# Side-chain swaps in a minibinder against a Mycolicibacterium helix-turn-helix domain protein

Target, the helix-turn-helix domain protein from Mycolicibacterium: MENTRVDEAAAYFADRLRTLMGGHLAVQPRTGRQRRVTPLSVHRMLQVEHPDLKLSQTQWYRYCNGVASPRLNEVCAVADIFGVTPSYFVRDTHPH

Starting binder: NKKKKYILTEEERKRLDNVDTSDIEDTLEFLAMVAFKAFMVTGNKKFEKLLKRSVDVYKAYEDFEISDETTRRLIMEIVKELKEVLAQ

In silico complex, binder last:
């Protein structure tokens, strides 16, 4: 029973996020190595840059796995982390 | 252990049975993922607590609050508890 529009939006967000994480590098503070960002490291960035979100690790992992749809302010914060517009995470269902 | 086959893949289960702490960050991300998957499947709040512990250890390590040796010990404690709860 996972055929709601919320399920589609959740899956779309997770897929777009996965694509961005696969192309984004960060320096690990302790080792100095460059590695692709991960759900865990992005959550740390969100907590530092957007502490007002109060986004738990559990809820963040739900978003990363397409189990729940983020709120609009959460989409905006993630977009800010990656330097993309929030529309990157929202499926375009209308002609331009 | 039949309980593990519905939560983890065979590869994940084998990795949990023989954890390699040479890459601390990668190992903690694996433990966080295992705890999360187990929480989603079972609803058992012990797994949510283990997810939080894995993340807290990761942050403390990254912030230089704990040594590599301390971090590896905490990792093995999380592994032990994950395996115990998964076996229930």
């Amino acid at each position: 029973m996972e055929n709601t529009r919320v399920d589609e939006a959740a899956a779309y967000f997770a897929d777009r996020l996965r694509t961005l994480m696969g192309g984004h590098l960060a320096v690990q503070p302790r080792t100095g190595r460059q590695r692709r960002v991960t759900p865990l490291s992005v959550h740390r960035m969100l907590q530092v840059e957007h502490p007002d979100l109060k986004l738990s690790q559990t809820q963040w992992y739900r978003y990363c796995n397409g189990v729940a749809s983020p709120r609009l302010n959460e989409v905006c914060a993630v977009a800010d982390i990656f330097g993309v517009t929030p529309s990157y995470f929202v499926r375009d269902t209308h002609p331009h | 252990n039949k309980k593990k086959k519905y939560i983890l893949t065979e590869e994940e289960r084998k990795r949990l049975d023989n954890v390699d702490t040479s890459d601390i960050e990668d190992t903690l991300e694996f433990l966080a993922m295992v705890a999360f998957k187990a929480f989603m499947v079972t609803g058992n709040k012990k797994f949510e607590k283990l997810l939080k512990r894995s993340v807290d250890v990761y942050k403390a390590y990254e912030d230089f609050e704990i040594s590599d040796e301390t971090t590896r010990r905490l990792i093995m404690e999380i592994v032990k508890e994950l395996k115990e709860v998964l076996a229930q």

All structures and binding effects described here are computed estimates that only experiments could confirm.

## Trial 1: Lys59Trp and Asp63Trp

With Lys59Trp and Asp63Trp in the binder's third helix, the modelled interface deteriorated sharply relative to the reference, the best design so far (here, the starting binder). Trp59 still lay against target Arg44 but lacked lysine's hydrogen bond to target Gln47. Trp63 met target Pro29 instead of forming a salt bridge with Arg44. The rings apparently compensated poorly for these polar contacts, and both were discarded.

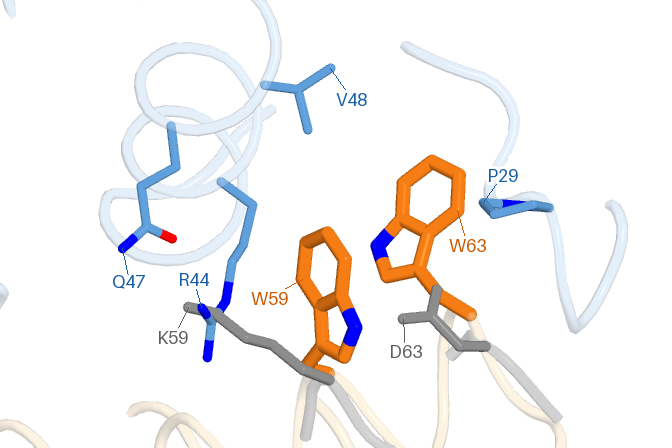
Lys59Trp and Asp63Trp, with old side chains in gray, new ones in orange, and target Pro29, Arg44, Gln47 and Val48 in blue. Only one of the repeated predictions is pictured each time, with dashes for its possible hydrogen bonds; the text counts only contacts that most of the models share.

## Trial 2: Phe36Leu and Leu51Asn

The variant carrying Phe36Leu and Leu51Asn was predicted to bind worse. In the second helix, Phe36 had spanned target Tyr61, Arg62 and Asn65, whereas leucine reached only Tyr61. Asn51, in the third, replaced packing on target Gln57 and Thr58 with a hydrogen bond to Gln57. Reduced nonpolar coverage at either position could explain the result.

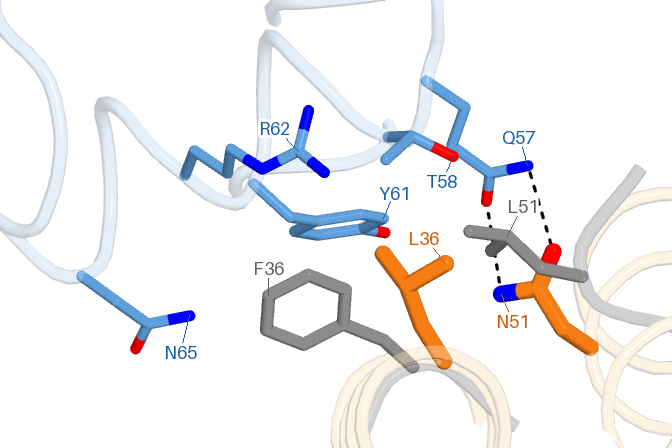
Phe36Leu and Leu51Asn beside target Gln57, Thr58, Tyr61, Arg62 and Asn65.

## Trial 3: Glu29Arg and Tyr61Phe

Combining Glu29Arg and Tyr61Phe gave a far worse prediction, with no reliable binding arrangement. Glu29, in the second helix, had hydrogen-bonded to target Thr38 and rested against target Leu40. Binder Tyr61 had engaged target Arg30 through packing and a backbone hydrogen bond, both of which phenylalanine could in principle retain. The charge reversal was therefore the likelier cause, although it was not tested alone.

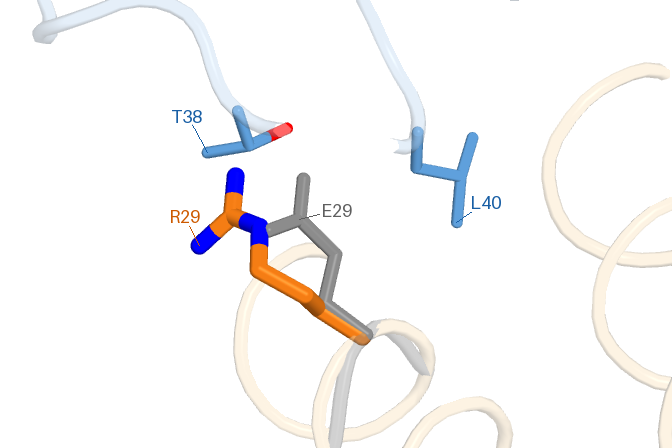
Glu29Arg overlaid on the earlier pose, with target Thr38 and Leu40.

## Trial 4: Phe36Asp

Phe36Asp alone caused the modelled interface to deteriorate severely, and the binder could no longer be placed with confidence. The swap put a small carboxylate, costly to bury, where a ring had covered target Tyr61, Arg62 and Asn65. This suggested a need for broad hydrophobic contact despite the nearby arginine.

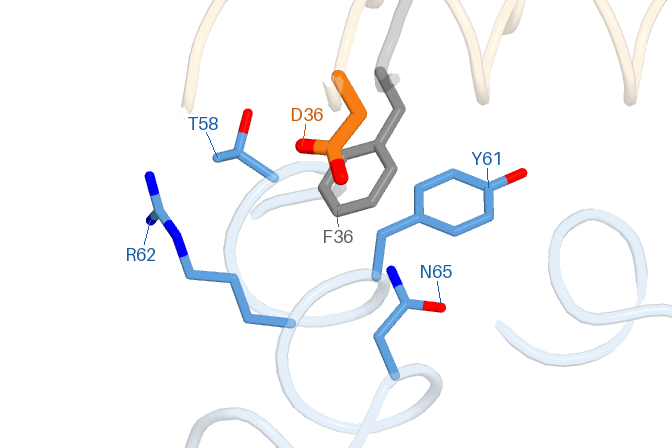
Phe36Asp with target Thr58, Tyr61, Arg62 and Asn65.

## Trial 5: Glu25Trp

Glu25Trp left predicted binding essentially unchanged. This second-helix glutamate had only grazed target Gln28, Arg30 and Thr31, and tryptophan settled against them. Binder Met33 also reached target Tyr61, while binder Tyr58 lost target Arg44. The extra packing brought no net benefit, so Glu25 stayed.

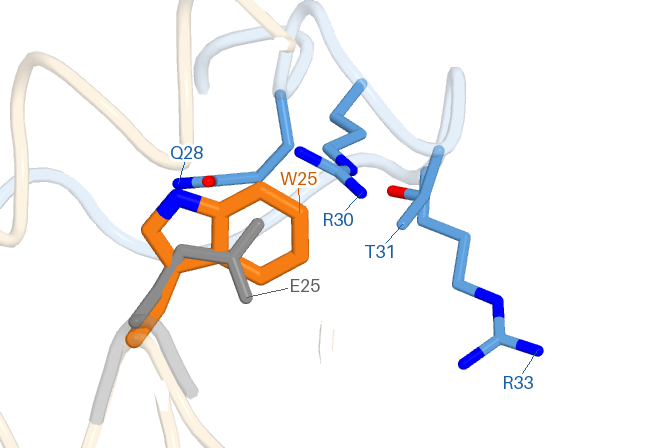
Glu25Trp near target Gln28, Arg30, Thr31 and Arg33.

## Trial 6: Glu48Tyr and Tyr58Leu

The pair Glu48Tyr and Tyr58Leu, both in the third helix, was predicted to bind far worse and yielded no dependable complex. Glu48 had hydrogen-bonded to target Thr58, and the Tyr58 ring had lain against target Leu40 and Arg44. Disturbing either the polar anchor or the aromatic packing could have been responsible.

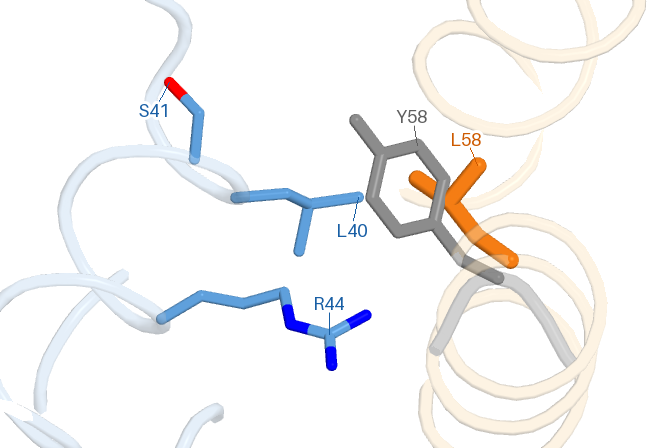
Tyr58Leu beside target Leu40, Ser41 and Arg44.

## Trial 7: Glu29Gln and Glu48Leu

After Glu29Gln and Glu48Leu, the modelled interface deteriorated so greatly that the binder's position became uncertain. The glutamates had hydrogen-bonded to target Thr38 and Thr58, respectively. Glutamine is a weaker acceptor than a carboxylate, and leucine's side chain cannot hydrogen-bond, so either swap may have removed an anchor.

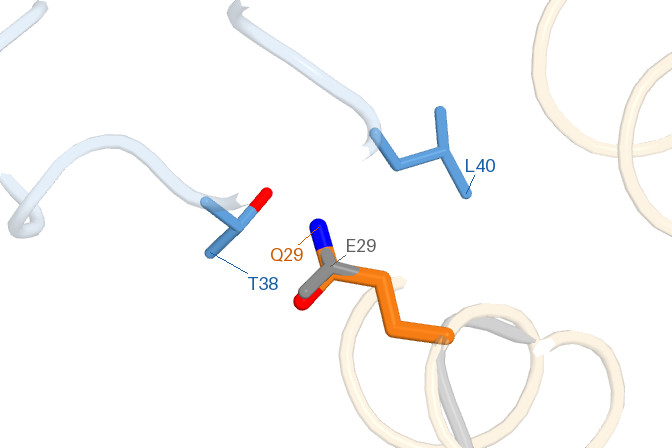
Glu29Gln superimposed on the earlier pose, with target Thr38 and Leu40.

## Trial 8: Lys59Tyr

Lys59Tyr improved the modelled interface and became the reference. Tyrosine kept the packing on target Arg44 and hydrogen-bonded to target His43 instead of Gln47. Binder Glu25 moved against target Gln28, while binder Tyr58 lost Arg44. Removing a positive charge beside that arginine plausibly helped.

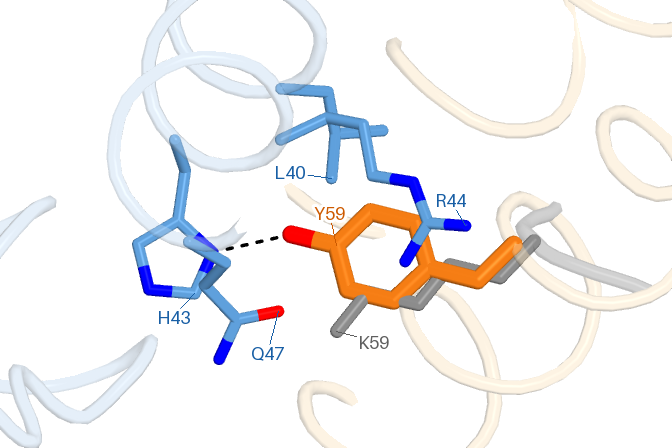
Lys59Tyr with target Leu40, His43, Arg44 and Gln47.

## Trial 9: Met33Gln and Glu62Ile

With Met33Gln and Glu62Ile added, the design was predicted to bind better, and both swaps entered the reference. In the second helix, Gln33 packed against target Tyr61 where methionine had made no consistent contact. In the third, Ile62 lay against target Arg44, whereas glutamate had touched target Pro29. Binder Glu29 gained hydrogen bonds to target Tyr61 and the target Leu40 backbone, and binder Asp56 bonded to target Gln57. The binder seemed better seated, but neither swap could be credited alone.

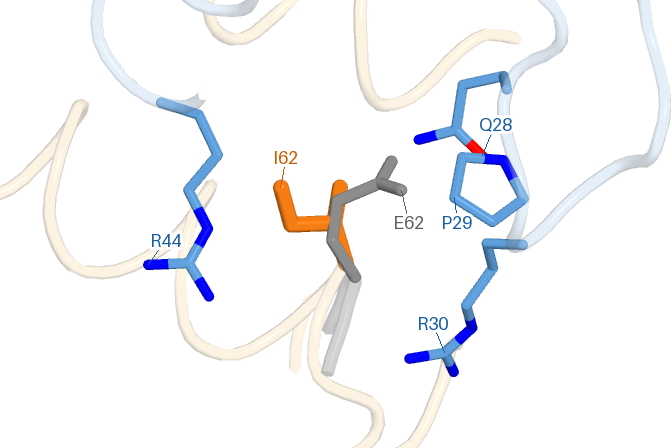
Glu62Ile among target Gln28, Pro29, Arg30 and Arg44.

## Trial 10: Glu29Arg and Tyr58Asn

Predicted binding was far worse for Glu29Arg with Tyr58Asn, and no trustworthy arrangement emerged. Arginine's side chain could not accept hydrogen bonds as Glu29 had at target Tyr61 and the target Leu40 backbone. Asparagine lacked the ring that had covered target Leu40 and Ser41. Both swaps thus probably disturbed the same patch.

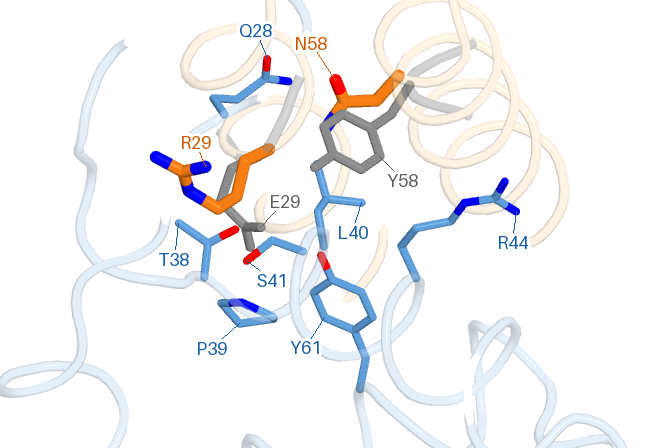
Glu29Arg and Tyr58Asn overlaid on the earlier pose, with target Gln28, Thr38, Pro39, Leu40, Ser41, Arg44 and Tyr61.

## Trial 11: Met40Leu

Met40Leu made little difference to the modelled interface. This second-helix methionine had only brushed target Arg62 and Val67. Leucine packed against Val67, but binder Asp56 lost its hydrogen bond to target Gln57. The position appeared peripheral, and methionine was retained.

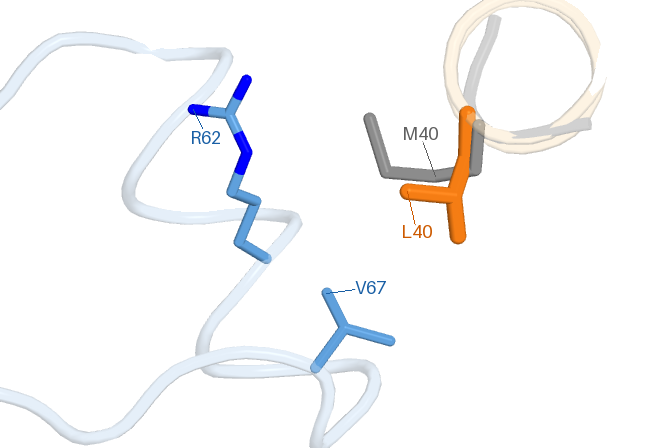
Met40Leu near target Arg62 and Val67.

## Trial 12: Leu51Tyr

The modelled interface deteriorated markedly with Leu51Tyr. Like leucine, tyrosine packed on target Thr58 and Tyr61, and it added hydrogen bonds to Thr58, including its backbone. However, binder Phe39 lost its packing on Thr58, and binder Glu48 its hydrogen bond there. The larger ring probably crowded these neighbors out, a cost that new hydrogen bonds elsewhere did not repay.

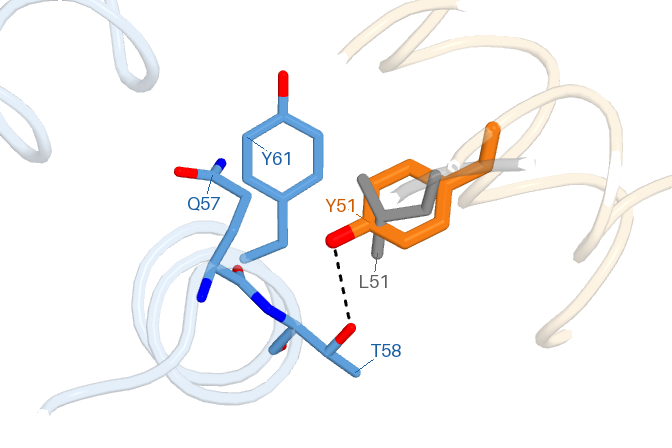
Leu51Tyr beside target Gln57, Thr58 and Tyr61.

## Trial 13: Tyr58Ile

On its own, Tyr58Ile was predicted to bind much worse. Isoleucine kept the contact with target Leu40 but not Ser41. Consistent with the earlier paired swaps to leucine and asparagine, this suggested that the site needed tyrosine's reach and flat surface.

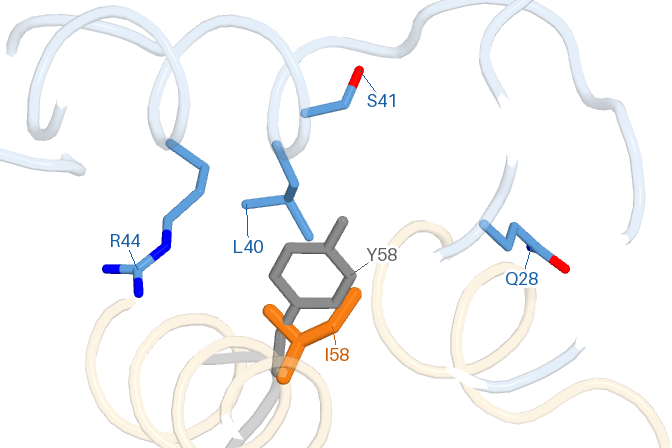
Tyr58Ile with target Gln28, Leu40, Ser41 and Arg44.

## Trial 14: Tyr59Asn

The Tyr59Asn variant was predicted to bind better and replaced the reference. Asparagine gave up the hydrogen bond to target His43 and only skimmed target Arg44. Meanwhile, binder Tyr58 regained Arg44 and binder Ile62 reached target Gln28. Its own contacts did not explain the gain, but a small neutral residue may have left its neighbors room without restoring lysine's charge.

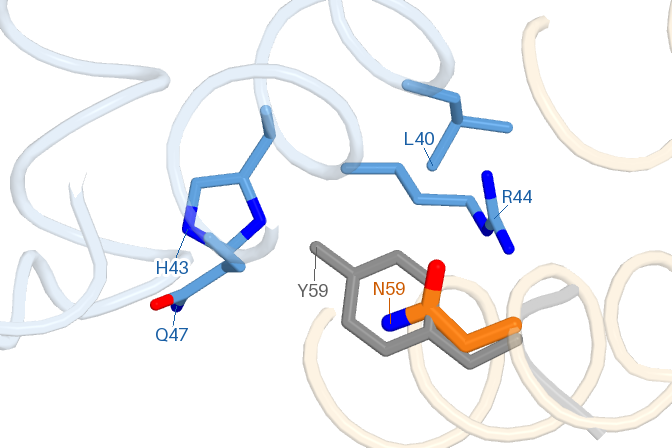
Tyr59Asn near target Leu40, His43, Arg44 and Gln47.

## Trial 15: Gln33Met and Lys52Glu

When Gln33Met was combined with Lys52Glu, the modelled interface deteriorated. Methionine still packed on target Tyr61, and third-helix position 52 went from grazing target Gln57 and Thr58 to no lasting contact. Binder Asn59 gained a hydrogen bond to target Arg44, but binder Glu25 lost its bond to target Gln28, and packing on target Thr58 and Ser41 diminished. These scattered changes did not single out either swap.

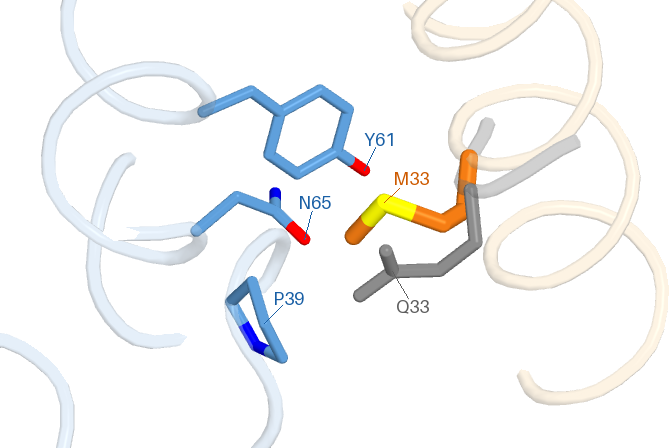
Gln33Met beside target Pro39, Tyr61 and Asn65.

## Trial 16: Lys52Ile

Predicted binding held about level with Lys52Ile. Isoleucine packed against target Gln57, which lysine had scarcely touched. A hydrophobic contact at this polar edge apparently offered little, and Lys52 remained.

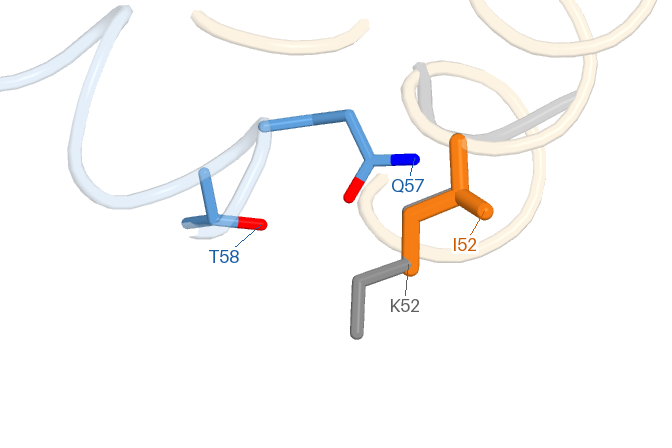
Lys52Ile near target Gln57 and Thr58.

## Trial 17: Glu25Thr

Glu25Thr was predicted to bind worse. Threonine preserved the contacts with target Gln28 but lost the packing and salt bridge that Glu25 had by then established with target Arg35. Binder Glu29 also lost target Pro39, and binder Ile62 lost Gln28. Glutamate's length and charge seemed to matter more than in trial 5, when it was barely engaged.

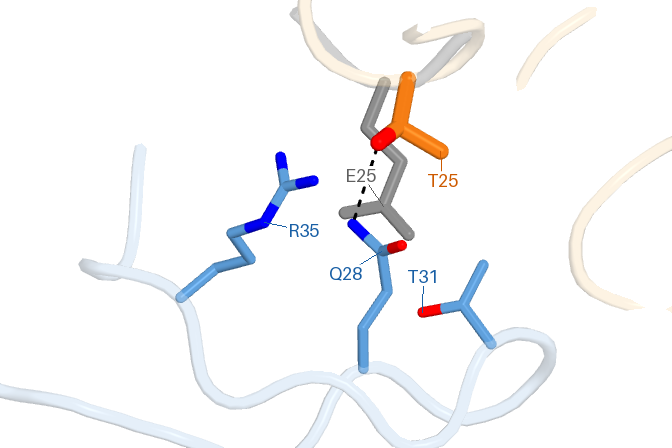
Glu25Thr with target Gln28, Thr31 and Arg35.

## Trial 18: Tyr61Glu

With Tyr61Glu in the binder's third helix, the modelled interface deteriorated. Glutamate kept the packing and backbone hydrogen bond to target Arg30 and added a salt bridge. Other contacts shifted, with binder Glu48 and Ile62 losing packing on target Thr58 and Gln28, respectively. Because binder Asp68 had already paired with Arg30, another carboxylate may have been worth less than the ring.

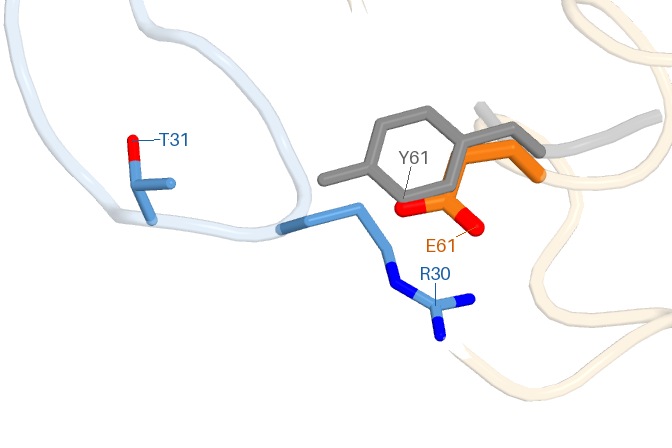
Tyr61Glu beside target Arg30 and Thr31.

## Final design and target preferences

The best design, from trial 14, carried Met33Gln, Lys59Asn and Glu62Ile. It had a confidently modelled interface and was predicted to bind far better than the starting binder.

Final binder: NKKKKYILTEEERKRLDNVDTSDIEDTLEFLAQVAFKAFMVTGNKKFEKLLKRSVDVYNAYIDFEISDETTRRLIMEIVKELKEVLAQ

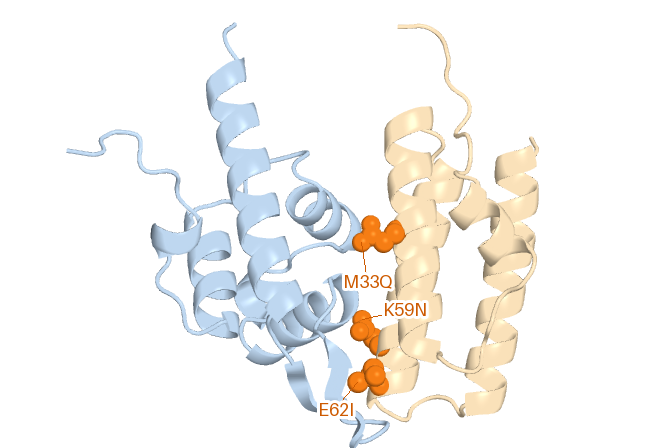
The final complex, with the target in pale blue, the binder in pale orange, and side chains differing from the start as orange spheres.

The predictions favored aromatic rings at binder Phe36, over target Tyr61, Arg62 and Asn65, at binder Tyr58, over target Leu40, Ser41 and Arg44, and at binder Tyr61, against target Arg30. Beside target Thr58, they favored a medium-sized hydrophobic residue, binder Leu51.

Acidic side chains appeared suited to the polar anchors. Binder Glu25 paired with target Arg35, while binder Glu29 and Glu48, altered only in paired swaps, hydrogen-bonded to target Thr38 and Thr58. Binder Asp23, Asp63 and Asp68 formed salt bridges with target Arg35, Arg44 and Arg30, respectively, though none was tested alone. Small, neutral Asn59 was preferred near target Arg44, and Gln33 and Ile62 were favored as a pair.

The predictions argued against replacing the key rings with smaller or charged residues, removing the acidic anchors, or enlarging binder position 51, even when a swap added a hydrogen bond or salt bridge.